The target is a response regulator, a type of protein found in two-component signalling. Its binding site spans two helical stretches and the strands and loops beside them.

Target sequence: MCKTLMIDDNPIEHLIMQKLFDHYEVFEDTAHTLDGSTIISFLEENHQDLSVLPDVIFLDLHMPYSGWQFLTDLEHLMPSLHKQPDVFIVSSSIDYRDKQRANEFSAVKGFISKPLPKQKLDEIVGIYLPNKIMAN

Starting design, an 86-residue minibinder: MYYVVIDVPIKRRISKFKFLEGESKKELLKKAVKEIKKIIKELEEKGYKVEPESKAFLGPLTPNFTIEYVLTFNKETGKSKVEKLN

In silico complex, binder last:
């Protein structure tokens, strides 16, 4: 079972992503937040609880509490977490410097342009849900 | 057709989100308020500390998914406010 979390300050992006997940019958129980700082608090309070810690985080960059600040705070927290999440940045950014900067964070496993393409979702599903065959 | 995205933030926890659809803006906003109140009650019965304000974002259910209205519900006053975005 893969626990997924989406961090994006735009509620429309959450609707789009959830409809995509529901359509392909993957990650349907994804947790959502508009504010990544609440996730840092959540991870601190639950750092030993494998049943609630996320396996995968879908992270937007351009938020009031920026995705860069989230990644910085996550990196400091990582040694205390009993399970370390993998982060996939999902961003509208076209700046190659953002992709290069993302490589500075060991938790980041991918940098994906919005909207999340079916091909990229299939790749992620193959890693975390290896027995799942996506519908359609 | 219209959508609503409901966000019920929980203190130091992940928000409770809910998605609704409907054909009437007014009826969908009324349904959103009822659903927000239900979610708050269920969360508080489980011991969660729900933030004072919850939101519902309404727009046309089209490929562009634009937001037309934002409803804010305050659990401490029991009142809601609707703002049109244009």
């Amino acid at each position: 079972m893969c626990k997924t979390l989406m961090i994006d300050d735009n509620p429309i992006e959450h609707l789009i992503m959830q409809k995509l997940f529901d359509h392909y019958e993957v990650f349907e129980d994804t947790a959502h937040t508009l504010d990544g700082s609440t996730i840092i608090s959540f991870l601190e309070e639950n750092h030993q609880d494998l049943s609630v810690l996320p396996d995968v985080i879908f992270l937007d960059l351009h938020m009031p509490y920026s995705g860069w600040q989230f990644l910085t705070d996550l990196e400091h927290l990582m040694p205390s977490l009993h399970k370390q999440p993998d982060v996939f940045i999902v961003s509208s950014s076209i700046d190659y410097r953002d992709k290069q900067r993302a490589n500075e964070f060991s938790a980041v496993k991918g940098f994906i342009s919005k909207p999340l393409p079916k091909q990229k979702l299939d790749e992620i599903v193959g890693i975390y849900l290896p027995n799942k065959i996506m519908a359609n | 057709m219209y959508y609503v995205v409901i966000d019920v933030p929980i203190k130091r926890r992940i928000s409770k989100f809910k998605f609704l659809e409907g054909e009437s803006k007014k009826e969908l906003l009324k349904k959103a308020v009822k659903e927000i109140k239900k979610i708050i009650k269920e969360l508080e019965e489980k011991g969660y500390k729900v933030e004072p304000e919850s939101k519902a974002f309404l727009g046309p259910l089209t490929p562009n998914f634009t937001i037309e209205y934002v409803l804010t519900f305050n659990k401490e006053t029991g009142k809601s406010k609707v703002e049109k975005l244009n």

On the target, one helical stretch supplies Pro11, Ile12, His14, Leu15, Gln18 and Lys19, and the other supplies Thr38, Ile39, Ser41, Phe42 and Glu45. Strand residues Leu5, Ala31, His32 and Thr33 and loop residues Asn10 and Leu34 complete the site. All structures and outcomes here are predicted, and none comes from a measurement. Each step makes one or two swaps in the parent, meaning the best binder design so far.

Step 1 is D7F+L85Q. Asp7, on the binder's first strand, rests against target Leu34, while loop residue Leu85 has no lasting contact. The predicted binding outcome, compared with the starting design, is a large gain. Phe7 keeps Leu34 and also reaches the target's Pro11 and His14, while Gln85 stays out of the interface. The wider aromatic packing may help in this setting, though neither swap is tested alone. This variant becomes the parent.

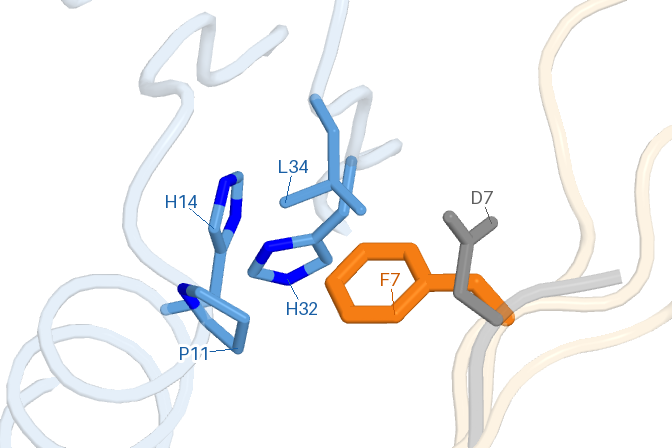
D7F beside target Pro11, His14, His32 and Leu34, with the old side chain gray, the new one orange and target residues blue. Each close-up shows one of several predicted models, with close polar atoms joined by dashes; the text follows the consensus of the predictions, so the two can differ.

Step 2, F17L, changes a second-strand ring that lies against target His14, Gln18 and His32. Modelled binding shows a large loss relative to the parent. Leu17 touches the same residues, but binder Ile14 loses target Leu5 and binder Phe19 loses target Gln18. A branched side chain probably cannot replace the flat ring without disturbing the nearby packing.

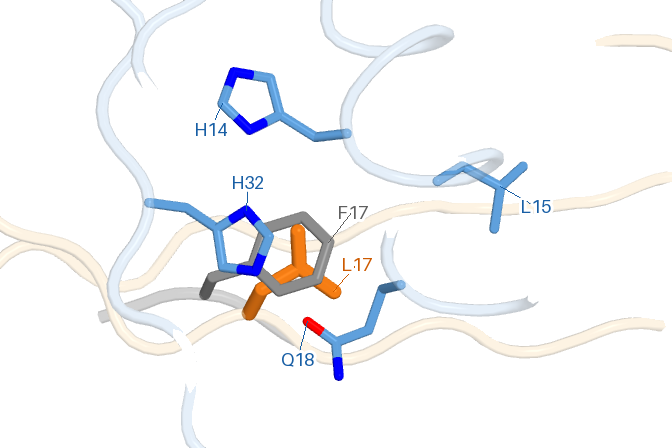
F17L with target His14, Leu15, Gln18 and His32.

Step 3, F57Y, adds a hydroxyl to a third-strand ring that covers target Pro11 and Leu34. On this prediction, the swap would leave binding about the same. Tyr57 keeps both contacts, suggesting that the ring does the work and the hydroxyl adds little. The parent keeps Phe57.

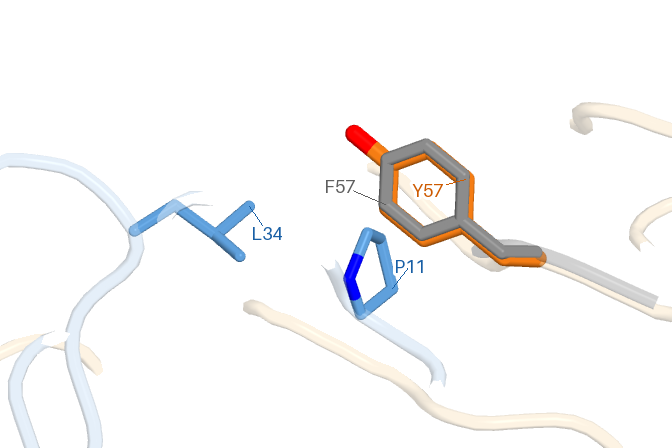
F57Y with target Pro11 and Leu34.

Step 4 is F7I+F57W. Both phenylalanines touch target Pro11 and Leu34, and Phe7 also meets target His14. The computed outcome against the parent is a large loss. Ile7 retains only Leu34, while Trp57 keeps both partners. Thinner coverage at position 7, an awkward fit for the larger ring at 57, or both could be responsible.

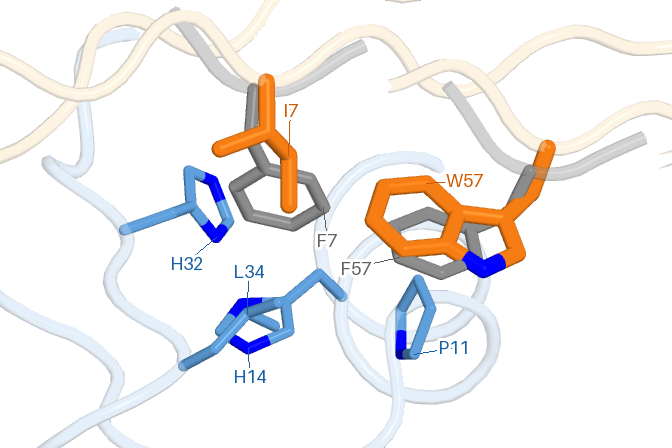
F7I+F57W with target Pro11, His14, His32 and Leu34.

Step 5 is E21R+L61E. Glu21, on the second strand, forms a salt bridge with target Lys19, and loop residue Leu61 grazes target Leu15. Predicted binding falls far below the parent's. Arg21 finds no steady partner and Glu61 only brushes Lys19, although binder Tyr3 gains a hydrogen bond to that lysine. Replacing the salt bridge with like charges is a plausible cause, but the swaps are not separated.

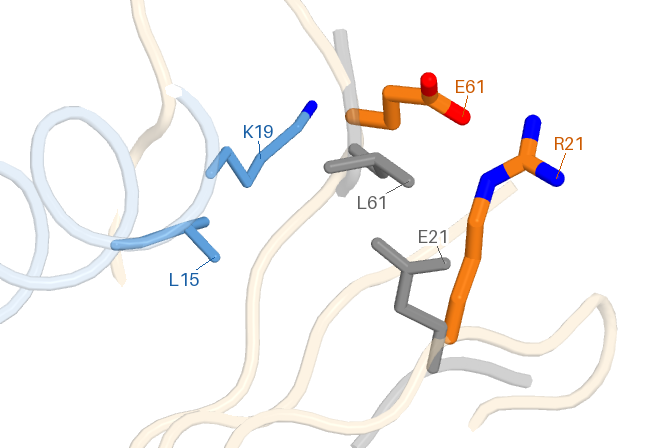
E21R+L61E with target Leu15 and Lys19.

Step 6, R13I, replaces a loop arginine in light contact with target Phe42 and Val52. By this prediction, binding would be much weaker. Ile13 settles against target Thr38 and Phe42, and binder Ser15 gains a backbone hydrogen bond with target His32. These added contacts do not explain the loss.

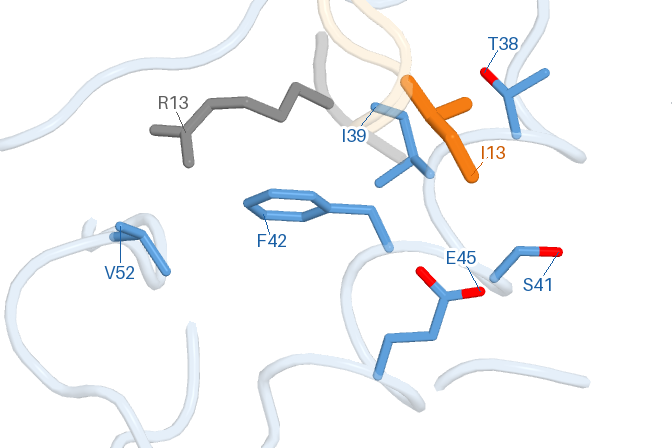
R13I with target residues including Thr38, Phe42 and Val52.

Step 7, R12I+T66W, alters two loop residues. Arg12 skims target Phe42, Glu45 and Asn46, and Thr66 just reaches target Ile12. The predicted outcome is a large loss against the parent. The binder can no longer be placed reliably on the target, so there are no new contacts to interpret. The bulky tryptophan might obstruct docking, but that is conjecture.

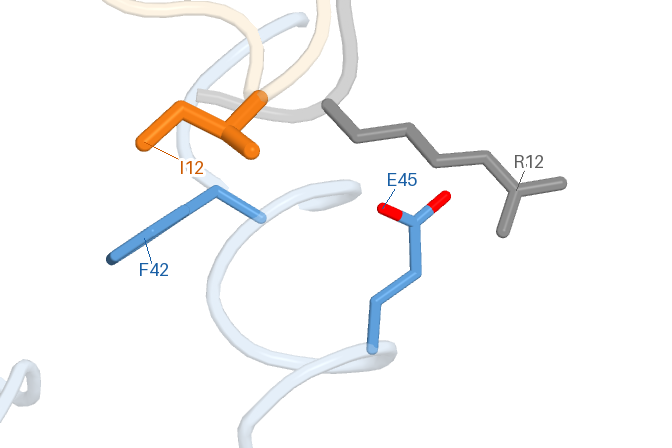
R12I with target Phe42 and Glu45.

Step 8, F17T, puts a small polar residue in place of the ring against target His14, Gln18 and His32. Computed binding is far poorer than the parent's. Thr17 holds only His32, and binder Ile14 loses target Leu5 and Ala31. New polar contacts from binder Arg12 and Arg13 apparently cannot make up for the missing nonpolar packing.

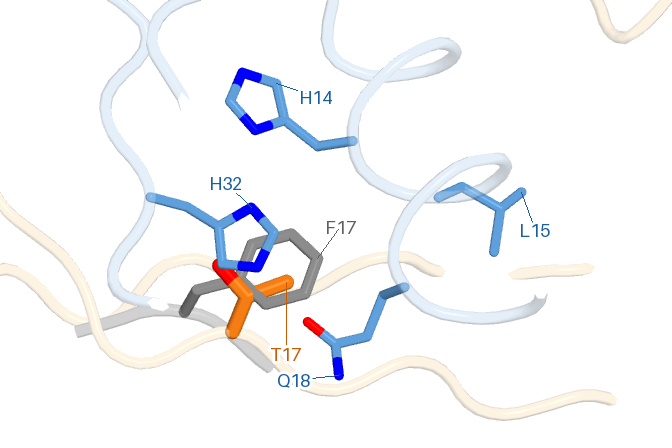
F17T with target His14, Leu15, Gln18 and His32.

Step 9, Y3H+V5A, changes the first strand, where Tyr3 touches target Leu15 and Val5 touches target Pro11 and Leu15. The pair is predicted to weaken binding. Both new residues still reach Leu15, but Ala5 and binder Ile67 lose Pro11, and binder Phe65 loses Leu15. Smaller side chains probably cover this hydrophobic helix face less well.

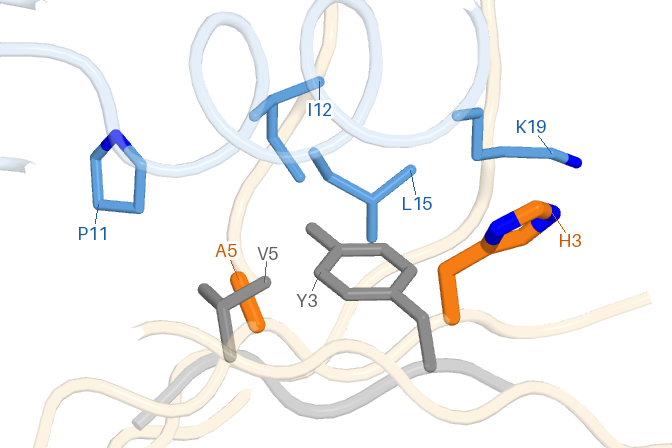
Y3H+V5A with target Pro11, Ile12, Leu15 and Lys19.

Step 10, I14P, changes a loop residue nestled among target Leu5, Ala31, Ile39 and Phe42. The modelled outcome, compared with the parent, is a gain. Pro14 keeps all those partners. Around it, binder Arg12 now leans on target Ser41, binder Arg13 leans on Phe42, and binder Ser15 forms a backbone hydrogen bond with target His32. Proline restricts the backbone and may hold the loop in a shape that suits the site. This variant becomes the parent.

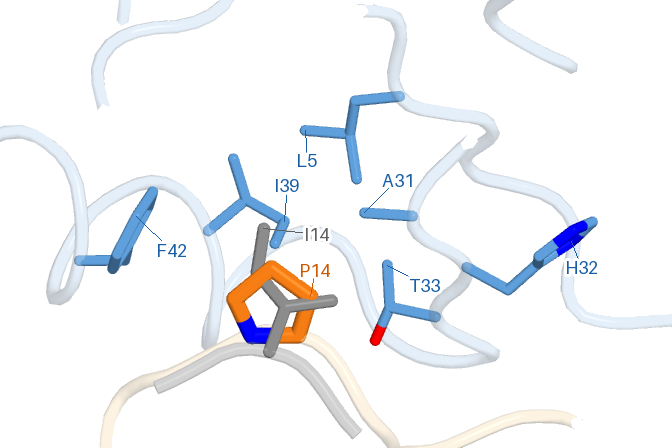
I14P with target Leu5, Ala31, His32, Thr33, Ile39 and Phe42.

Step 11 is F7P+S24D. Phe7 covers target Pro11, His14 and Leu34, while loop residue Ser24 has no regular partner. Predicted binding is on a par with the parent's. Pro7 touches only Leu34, but binder Phe17 picks up Leu34 and binder Phe19 picks up His14, which may compensate for the missing ring. Neither swap is kept.

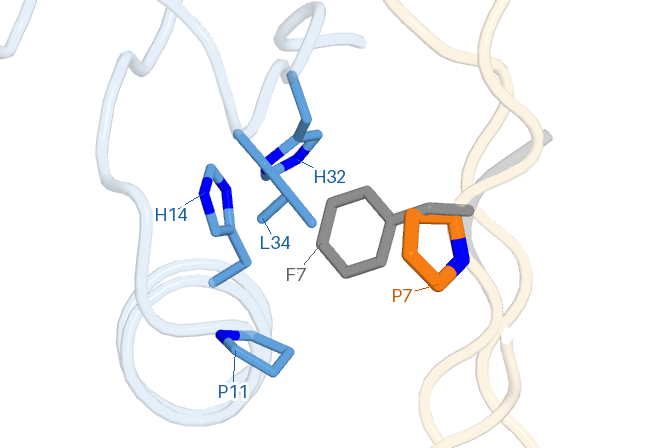
F7P with target Pro11, His14, His32 and Leu34.

Step 12, Y3F, removes the hydroxyl from a ring resting on target Leu15. On this prediction, binding would be essentially no different. Phe3 keeps that contact, though binder Ile67 loses target Pro11. The hydroxyl seems dispensable, and the parent is unchanged.

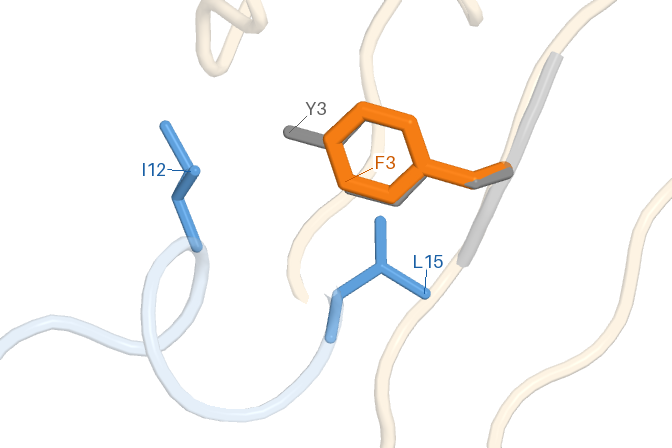
Y3F with target Ile12 and Leu15.

Step 13 is R12I+T66L. In this parent, Arg12 touches target Ser41 and forms a salt bridge with target Glu45, while Thr66 grazes target Ile12. The computed outcome is a wash. Ile12 lies against Ser41 and Glu45, and Leu66 makes no lasting contact. The salt bridge appears optional, perhaps because packing can stand in for it. Neither swap is carried forward.

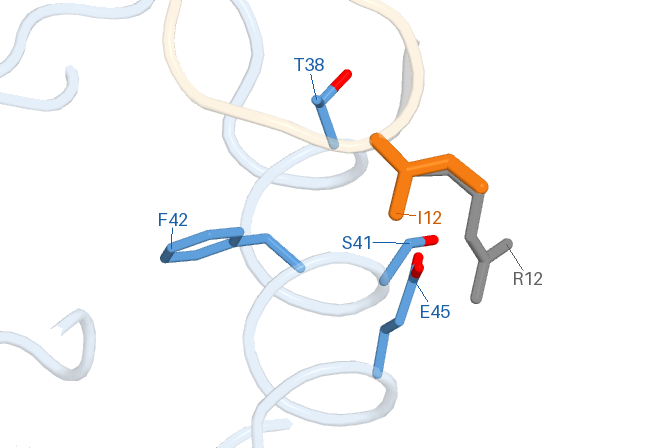
R12I with target Thr38, Ser41, Phe42 and Glu45.

Step 14, R12M+F19L, replaces the same arginine along with second-strand Phe19, which contacts target Leu15, Gln18 and Lys19. Modelled binding roughly matches that of the parent, which stays in place. Met12 keeps target Ser41 without the salt bridge, and Leu19 keeps only Leu15. Binder Leu61 gains contact with Lys19, possibly offsetting some of the lost packing.

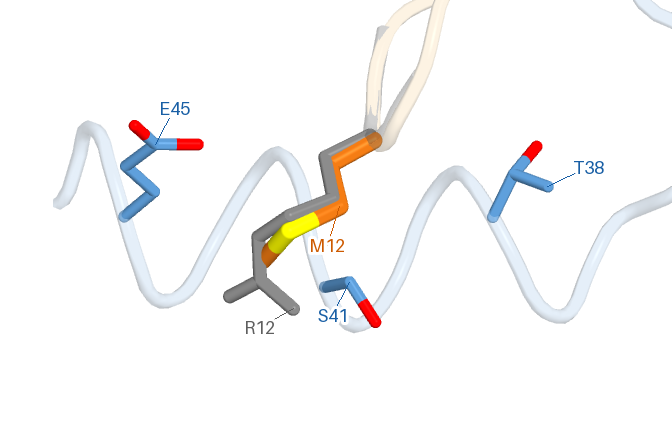
R12M with target Thr38, Ser41 and Glu45.

Step 15 is F19Y+F57E. Phe19 lies along target Leu15, Gln18 and Lys19, and Phe57 covers target Pro11 and Leu34. The prediction is for weaker binding. Tyr19 keeps its partners and adds a hydrogen bond to target Asp22, whereas Glu57 loses Leu34. A carboxylate is probably a poor match for that nonpolar patch, although its effect is not isolated.

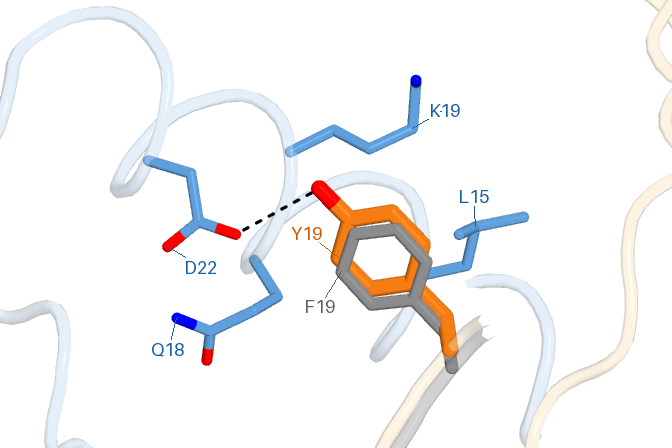
F19Y with target Leu15, Gln18, Lys19 and Asp22.

Step 16 is R12W+F17H. Arg12 engages target Ser41 and Glu45, and Phe17 meets target His14, Gln18 and His32. The expected outcome against the parent is a large loss. Trp12 touches both of the arginine's partners without a salt bridge, while His17 retains only His32. Given the single swaps at position 17, the smaller, more polar ring is the likelier cause.

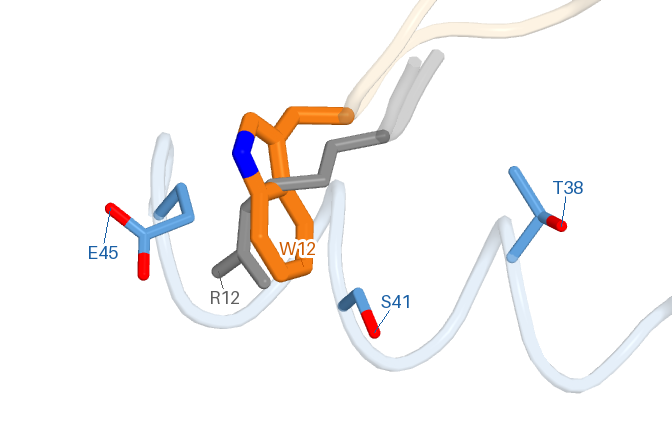
R12W with target Thr38, Ser41 and Glu45.

Step 17 is F7D+F65P. Phe7 touches target Pro11, His14 and Leu34, and loop residue Phe65 touches target Ile12, Leu15 and Ile16. Predicted binding shows a gain over the parent. Asp7 keeps only Leu34 and Pro65 only Ile12, while binder Phe17, Phe19 and Leu61 pick up target Leu34, His14 and Lys19, respectively. The contacts do not clearly explain the gain, though proline may favor a useful loop shape. Both swaps pass into the new parent.

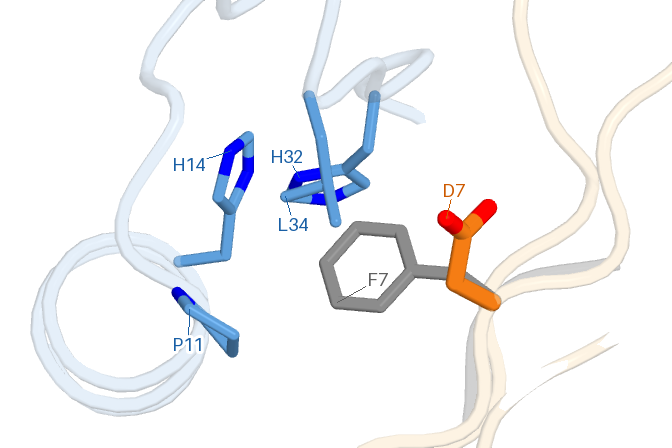
F7D with target Pro11, His14, His32 and Leu34.

Step 18 is F19V+L61K. Phe19 now spans target His14, Leu15, Gln18 and His32, and Leu61 rests on target Lys19. On this prediction, the pair would make binding weaker. Val19 reaches only Leu15, and Lys61 has no steady contact. Valine may be too short, and the new lysine may be repelled by Lys19.

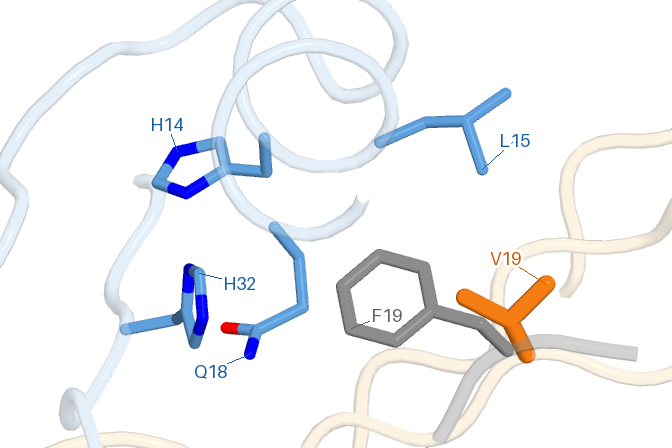
F19V with target His14, Leu15, Gln18 and His32.

Step 19, F57M, exchanges the ring over target Pro11 and Leu34 for a flexible nonpolar chain. The computed outcome relative to the parent is a loss. Met57 keeps Pro11 but gives up Leu34, suggesting that spanning both takes a broad ring as well as hydrophobicity.

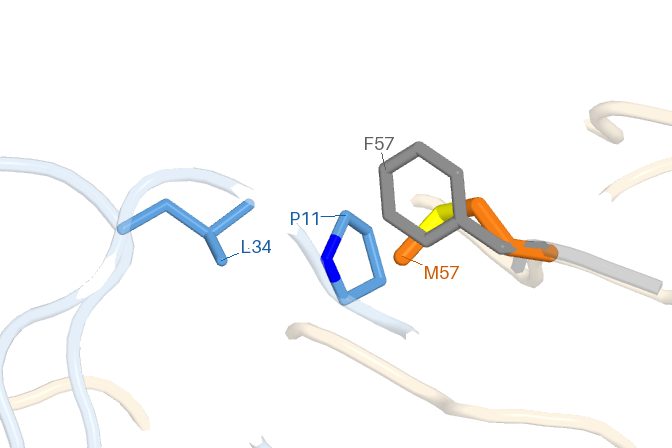
F57M with target Pro11 and Leu34.

The best design overall is the step 17 variant, which is predicted to bind far better than the starting design. It differs from the start by I14P+F65P+L85Q, since position 7 has returned to aspartate.

Final sequence: MYYVVIDVPIKRRPSKFKFLEGESKKELLKKAVKEIKKIIKELEEKGYKVEPESKAFLGPLTPNPTIEYVLTFNKETGKSKVEKQN

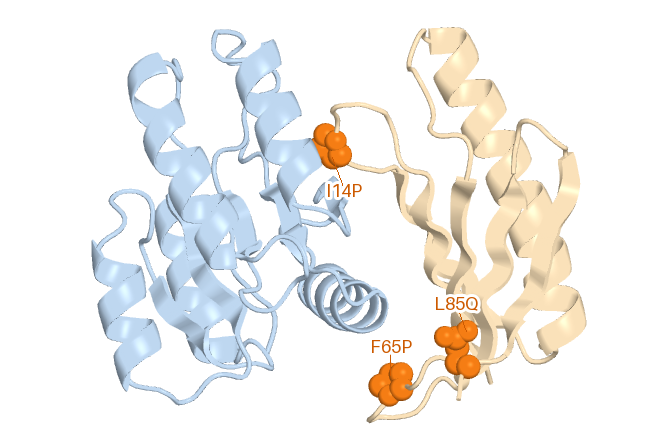
The final complex, with the target pale blue, the binder pale orange and side chains that differ from the start as orange spheres.

The predictions favor a binder that lays nonpolar side chains across the target's Pro11, His14, Leu15 and Leu34. The clearest preference is for phenylalanine at binder position 17, where every variant with a replacement fares far worse. Position 57 does best with phenylalanine or tyrosine. Position 19 suits a sizeable hydrophobic residue, with leucine tolerated in one pairing. An aromatic ring at 3 with valine at 5 is preferred to the smaller pair tried, and binder Glu21 and Leu61 are worth keeping beside target Lys19.

At the patch formed by target Leu5, Ala31, Ile39 and Phe42, the predictions favor proline at binder position 14, with the adjacent Ser15 bonding to the backbone of target His32. Binder Pro65 and Gln85 appear only in paired swaps, so their own contributions are unknown. Position 7 depends on its surroundings, and position 12 can accept isoleucine or methionine in designs with Pro14. The changes to avoid are replacing Phe17, removing the ring at 57 and putting isoleucine at 13. Paired swaps also argue, less firmly, against tryptophan at 66 and positive charges facing target Lys19.